Researcher: The target is the UPF0260 protein CMJ17_18230 from Pseudomonadota.

Target sequence: MSRHKPFWRAKSLEQMTAQEWESLCDGCGLCCLVRFEDEDSGQVIPTRVHCRLFDPETCACSNYAERRKHVPDCIKLTPGNIAKLPWMPLSCAYRRLHEGKDLPAWHPLVTGDPESVHEAGVSIRGQTLNEDELADPEDAWSYAAWDLLEDRSGD

Starting minibinder: GIRIYFFFFPEGGDTWVLHVEKDMDTGRMIIWKIRLEPQHHNYKIRPQLVTEADVSPENRRKVEAL

The two are predicted to dock like this:
Amino acid sequence: MSRHKPFWRAKSLEQMTAQEWESLCDGCGLCCLVRFEDEDSGQVIPTRVHCRLFDPETCACSNYAERRKHVPDCIKLTPGNIAKLPWMPLSCAYRRLHEGKDLPAWHPLVTGDPESVHEAGVSIRGQTLNEDELADPEDAWSYAAWDLLEDRSGD
Amino acid sequence: GIRIYFFFFPEGGDTWVLHVEKDMDTGRMIIWKIRLEPQHHNYKIRPQLVTEADVSPENRRKVEAL
């Protein structure tokens, strides 16, 4: 094991390269779900309905570079906007590092295995439907999934 | 335990949902009335706590049948 700290312990979020920043994504898929936000309480209710650009087999966006052309309200996550996104999953590396926590033990950067997030039962792989399969967009309410709010970090 | 029921209904040109949380041990219900406006991925909602008397007769019959 290297005696040097890994980049996520050695650098602030603002100091990371673009490659390091993108590597923090664990592939859980939770941020690509349709969600409802209570404007009064700030509570967010995710659904098991995924964005039409989300690939449920890879748990990644199928057109990441141009996603905002197709989904204009898709968020580009930056060090400066993390605190403004209360809907970020509690297990998300970006949120955890912003809060001064470490990566979860199952994180692919920790394990060296991109499948570890799925094997840990954290990801939505195999558990969602495409938003384009809904007869009406409002039917996403039928797929509300309060269990997705649970902290899946395992620590 | 708590069991969740919901019913979609039109009102004022919008789609609405009644979201009912029923305590199966006591029979007590908490009823939320929610307007659903189509948006991309982040629907903004403002749930309204209502009583059975506040819902339309058609929806009241559905709630009473729970």

Modeller: Every structure and binding outcome here is predicted rather than measured.

Researcher: What does Val17→Gln do, on the binder's second strand?

Modeller: Predicted affinity is far lower. Valine rests against target Trp141, whereas the glutamine variant cannot be placed reliably on the target. A longer, polar side chain probably makes a poor partner for that indole ring.

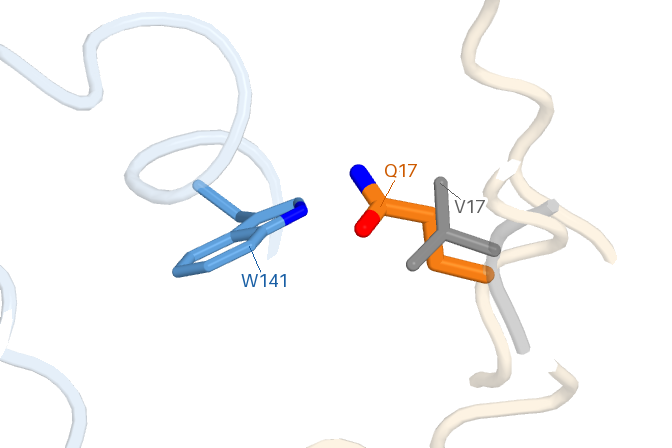
Val17→Gln beside target Trp141, with the old side chain gray, the new one orange and target residues blue. In every panel, a dashed line is a polar contact in that particular model; some don't hold up in repeat predictions, and the text doesn't count them.

Researcher: And Pro47→Asn, on the fourth strand?

Modeller: This also gives much lower predicted affinity. Proline touches target Asp38, and with asparagine no dependable complex emerges. The proline ring may supply both a contact surface and a useful backbone restraint.

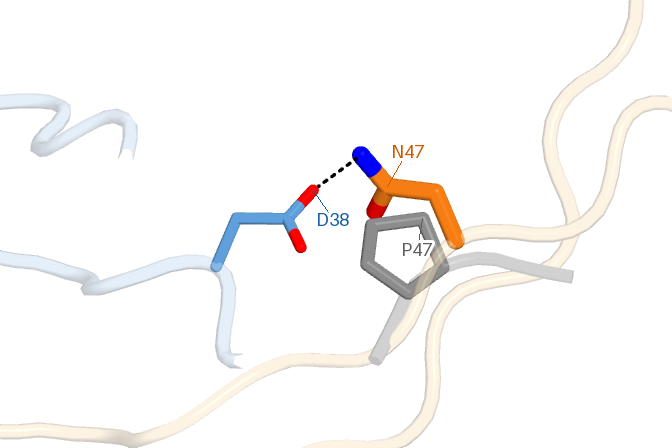
Pro47→Asn with target Asp38.

Researcher: How does Leu36→His fare, on the third strand?

Modeller: Its predicted affinity is far below the parent sequence's. Leucine lies against target Phe36, Glu138 and Trp141; the histidine variant's placement is uncertain. That largely aromatic patch seems to suit a hydrocarbon better than a polar ring.

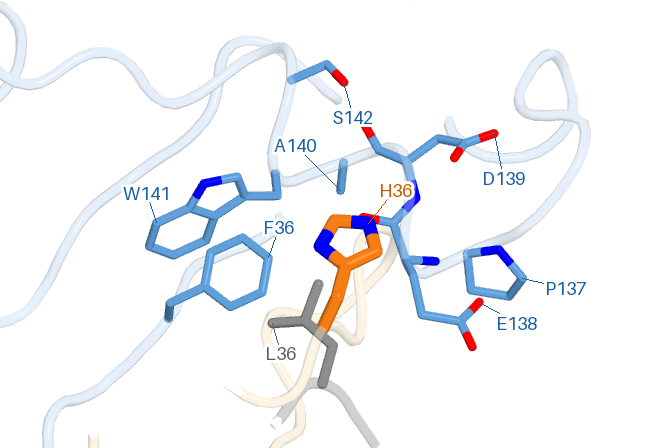
Leu36→His laid onto the parent sequence's pose, near target Phe36, Glu138 and Trp141.

Researcher: What about His40→Gly, in the loop before the fourth strand?

Modeller: Predicted affinity is higher, and this becomes the parent sequence. Histidine contacts target Pro72 and Asp73, while glycine only grazes Asp73. Among other shifts, binder Asn42 gains a hydrogen bond to the backbone of target Arg35 as binder His41 loses one. Glycine's flexibility may let the loop settle more comfortably.

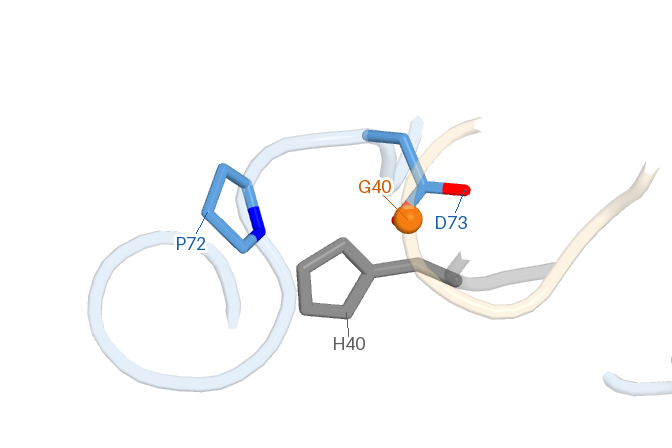
His40→Gly with target Pro72 and Asp73.

Researcher: And Gly40→Arg at that same position?

Modeller: Predicted affinity drops sharply. Glycine's light touch on target Asp73 gives way to an unreliable complex. Despite the acidic target residues nearby, this loop position appears to favor small size or flexibility over positive charge.

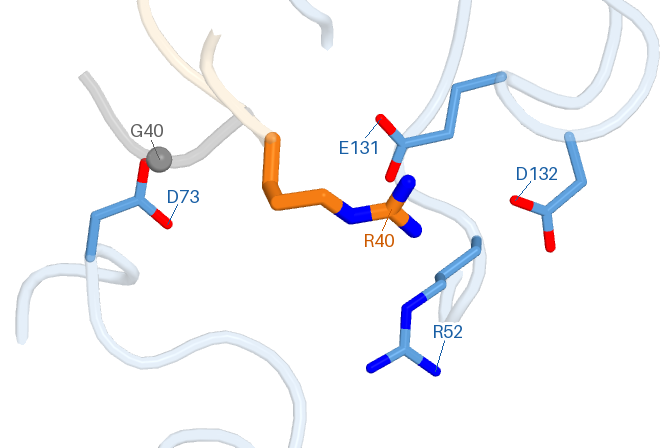
Gly40→Arg with target Arg52, Asp73, Glu131 and Asp132.

Researcher: What happens with Phe8→Lys, on the first strand?

Modeller: Predicted affinity is about the same, so Phe8 stays. The ring's packing against target Glu138 and Trp141 is exchanged for salt bridges to target Asp136 and Asp139, which plausibly make up for it.

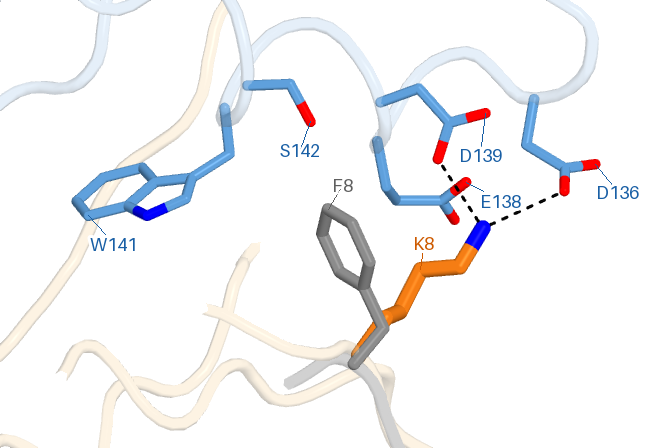
Phe8→Lys with target Asp136, Glu138, Asp139 and Trp141.

Researcher: And Glu37→Phe, on the third strand?

Modeller: There is little change in predicted affinity, and glutamate is kept. It sits near the like-charged target Glu39, which phenylalanine merely brushes. Any relief from repulsion may be offset by lost contacts, including binder Leu36 with target Glu138.

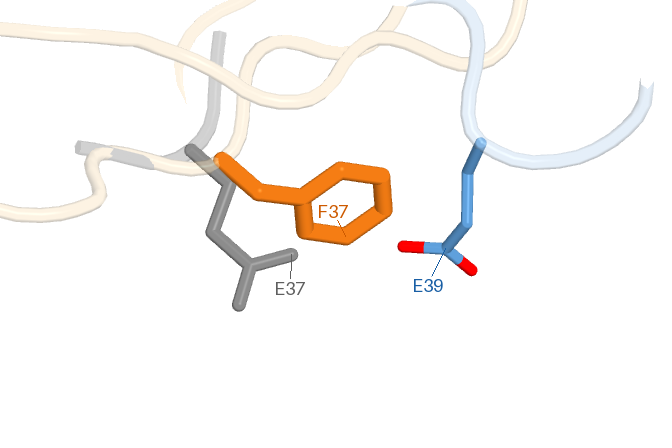
Glu37→Phe with target Glu39.

Researcher: How does Val17→Ala compare with the parent sequence?

Modeller: It has lower predicted affinity. Alanine hardly reaches target Trp141, which valine sits against. Binder Arg35 gains a salt bridge to target Glu39, but that apparently cannot replace the missing hydrophobic contact.

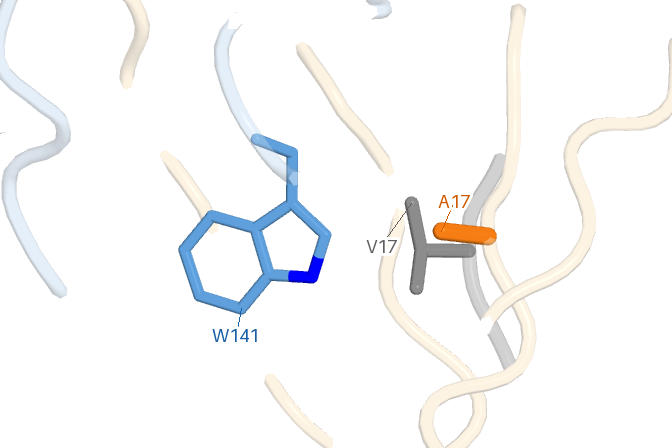
Val17→Ala with target Trp141.

Researcher: What follows from Ile34→Glu, on the third strand?

Modeller: A large fall in predicted affinity. Isoleucine helps cover target Trp141, and the variant has no trustworthy bound arrangement. Burying a carboxylate there would probably cost its hydration with little in return.

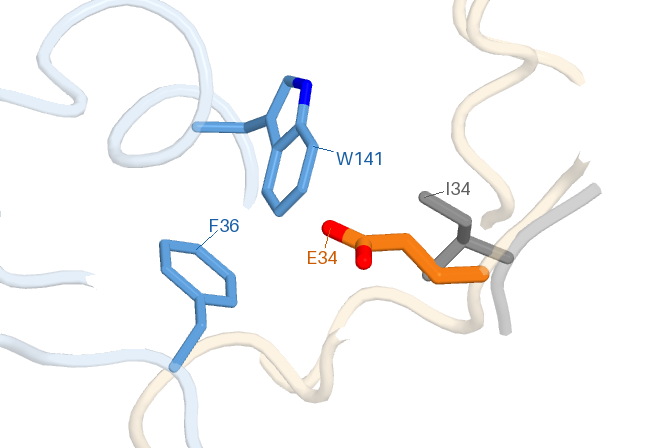
Ile34→Glu laid onto the parent sequence's pose, near target Phe36 and Trp141.

Researcher: And Ile45→Arg, on the binder's fourth strand?

Modeller: Again, predicted affinity is much lower. Isoleucine contacts target Phe36, Asp38 and Trp141, while its backbone hydrogen-bonds to those of target Glu37 and Glu39. With arginine the binding mode is unresolved. A long, charged side chain likely fits badly where strand pairing meets the aromatic patch.

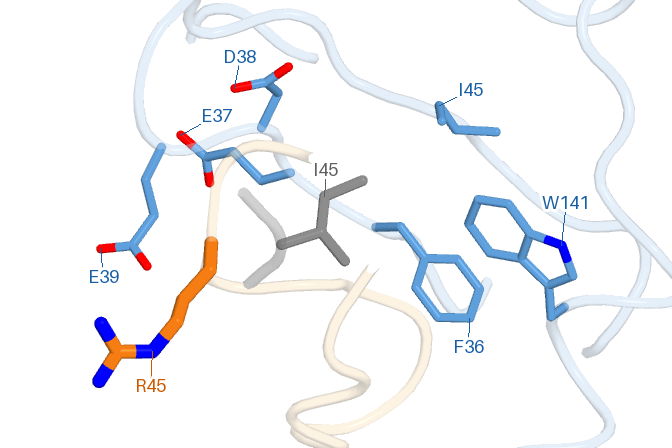
Ile45→Arg laid onto the parent sequence's pose, near target Phe36, Glu37, Asp38, Glu39 and Trp141.

Researcher: What about its neighbor, Lys44→Arg?

Modeller: Predicted affinity holds roughly level, and lysine remains. The salt bridge moves from target Glu37 to target Glu39, which both side chains touch. Either positive residue seems to suit this acidic stretch.

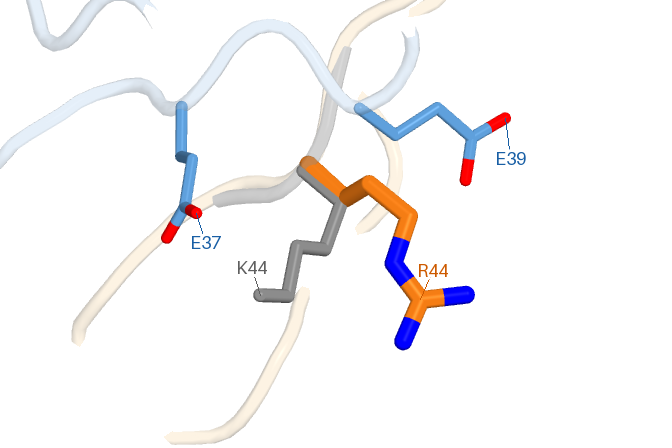
Lys44→Arg with target Glu37 and Glu39.

Researcher: How does Asn42→Gln do, on the same strand?

Modeller: The mutation lowers predicted affinity. Asparagine hydrogen-bonds to target Asp73 and the backbone of target Arg35. Glutamine still touches that arginine but loses the hydrogen bond to it, bonding only to the backbone of Asp73. The extra methylene probably carries the amide out of position.

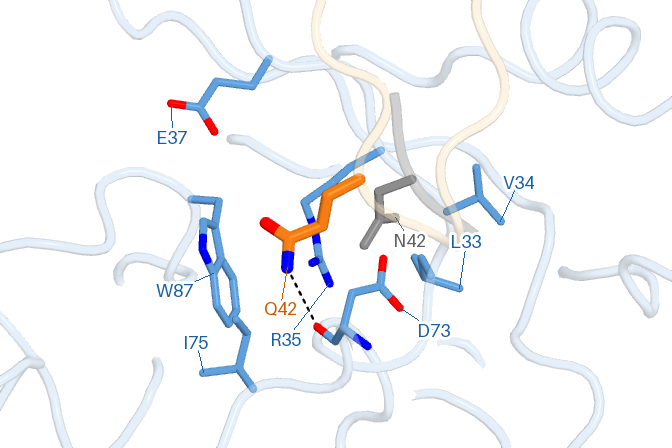
Asn42→Gln with target residues including Arg35 and Asp73.

Researcher: And Val17→Phe?

Modeller: Predicted affinity is far lower. Valine's contact with target Trp141 is replaced by a complex too uncertain to interpret. Taken with glutamine and alanine, this suggests the position needs the size of valine as well as its nonpolar character.

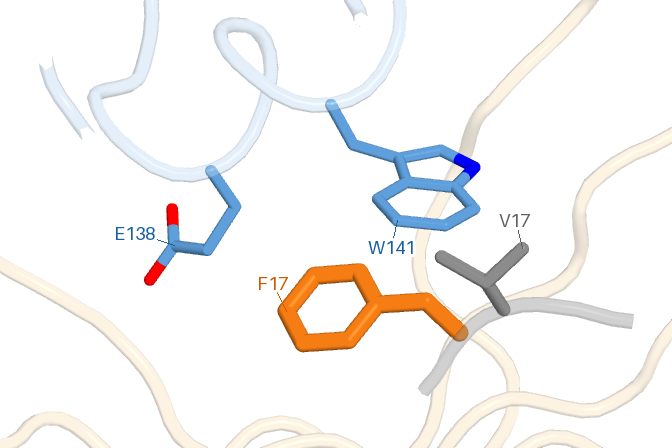
Val17→Phe with target Glu138 and Trp141.

Researcher: What is the effect of Thr15→Glu, on the second strand?

Modeller: It takes predicted affinity much lower. Threonine touches and hydrogen-bonds to target Glu138, whereas glutamate finds no consistent partner. Binder Phe6 and Phe8 also lose contacts that binder Phe7 and Phe9 pick up. Repulsion from target Glu138 may be displacing the binder's sheet.

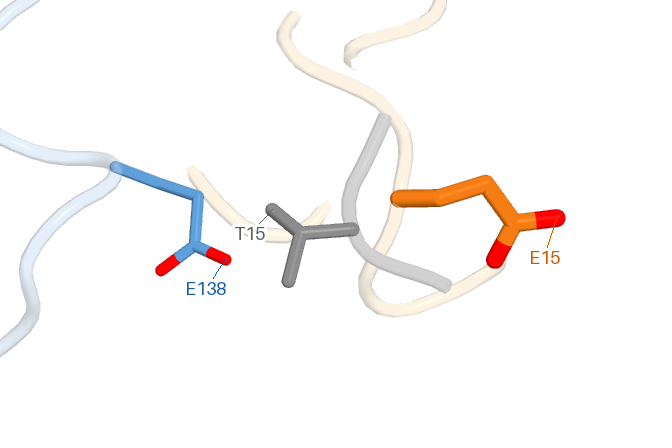
Thr15→Glu with target Glu138.

Researcher: And Phe6→Asn, on the first strand?

Modeller: Predicted affinity is far higher, making this the parent sequence. Phenylalanine lies against target Trp141 and Ser142; asparagine instead hydrogen-bonds to that tryptophan, and binder His19 gains a hydrogen bond to it too. This side of the tryptophan seems better served by a small polar partner than by a bulky ring.

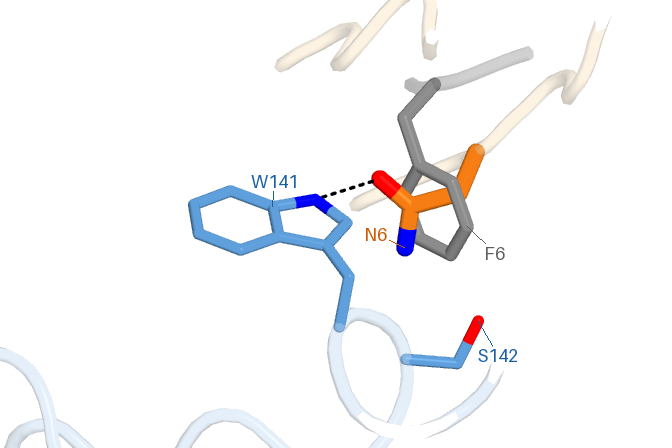
Phe6→Asn with target Trp141 and Ser142.

Researcher: What does Tyr43→Trp do, on the fourth strand?

Modeller: It raises predicted affinity and is carried forward. Both residues pair their backbone with target Arg35 and Glu37 and touch target Phe36 and Glu138. Tryptophan gives up contact with target Val34 and hydrogen bonds to the backbone of target Pro137 and Glu138, but now rests against that proline. The broader ring's packing may outweigh those losses.

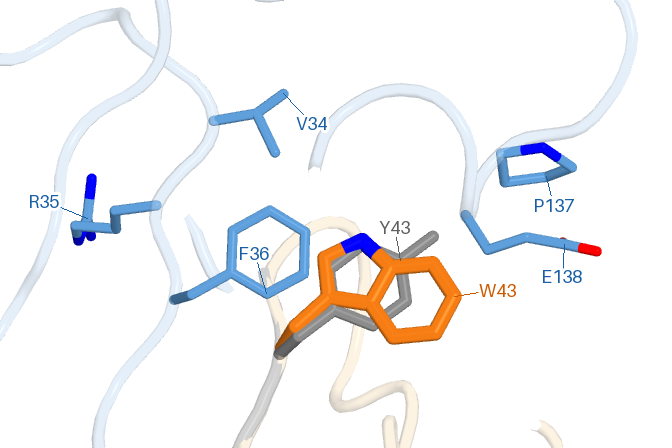
Tyr43→Trp with target Val34, Arg35, Phe36, Pro137 and Glu138.

Researcher: And Glu37→Leu in the binder?

Modeller: Predicted affinity is essentially unchanged, so the parent sequence stands. Leucine removes the like charge near target Glu39 but makes no lasting contact. As with phenylalanine, this suggests the side chain here matters little.

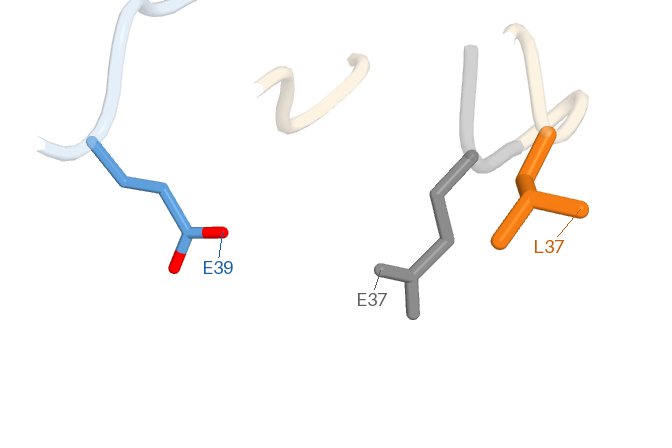
Glu37→Leu with target Glu39.

Researcher: Which design comes out best overall?

Modeller: The one combining His40→Gly, Phe6→Asn and Tyr43→Trp. Its predicted affinity is far higher than the starting design's, and its interface is modelled with confidence.

Final sequence: GIRIYNFFFPEGGDTWVLHVEKDMDTGRMIIWKIRLEPQGHNWKIRPQLVTEADVSPENRRKVEAL

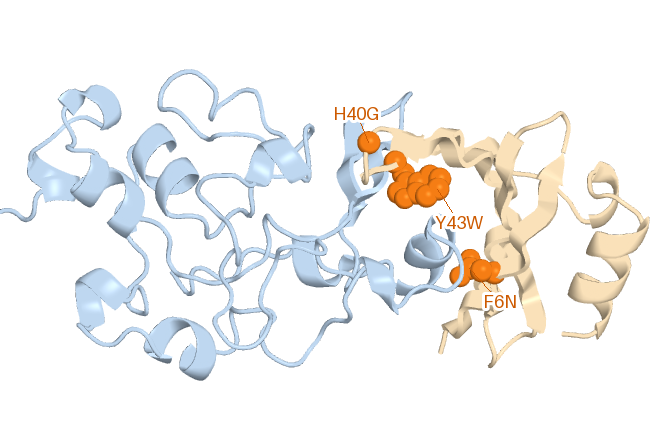
The whole final complex, with the target pale blue, the binder pale orange and side chains that differ from the start as orange spheres.

Researcher: So what does this target want from a binder?

Modeller: The predictions favor a binder strand that pairs, through positions 43 and 45, with the backbone of target Arg35, Glu37 and Glu39. Beside it, the nonpolar binder residues Val17, Ile34, Leu36 and Ile45 cover the patch formed by target Phe36 and Trp141. Around that core, the favored binder residues are tryptophan at 43, short hydrogen-bonding asparagines at 6 and 42, threonine at 15, glycine at 40 and proline at 47.

There is more freedom elsewhere in the binder: position 44 accepts lysine or arginine, 8 accepts phenylalanine or lysine, and 37 tolerates acidic or hydrophobic side chains. The predictions argue against polar or charged residues in the binder's nonpolar patch, shrinking or enlarging Val17, lengthening Asn42, arginine at 40, and glutamate at 15, opposite target Glu138.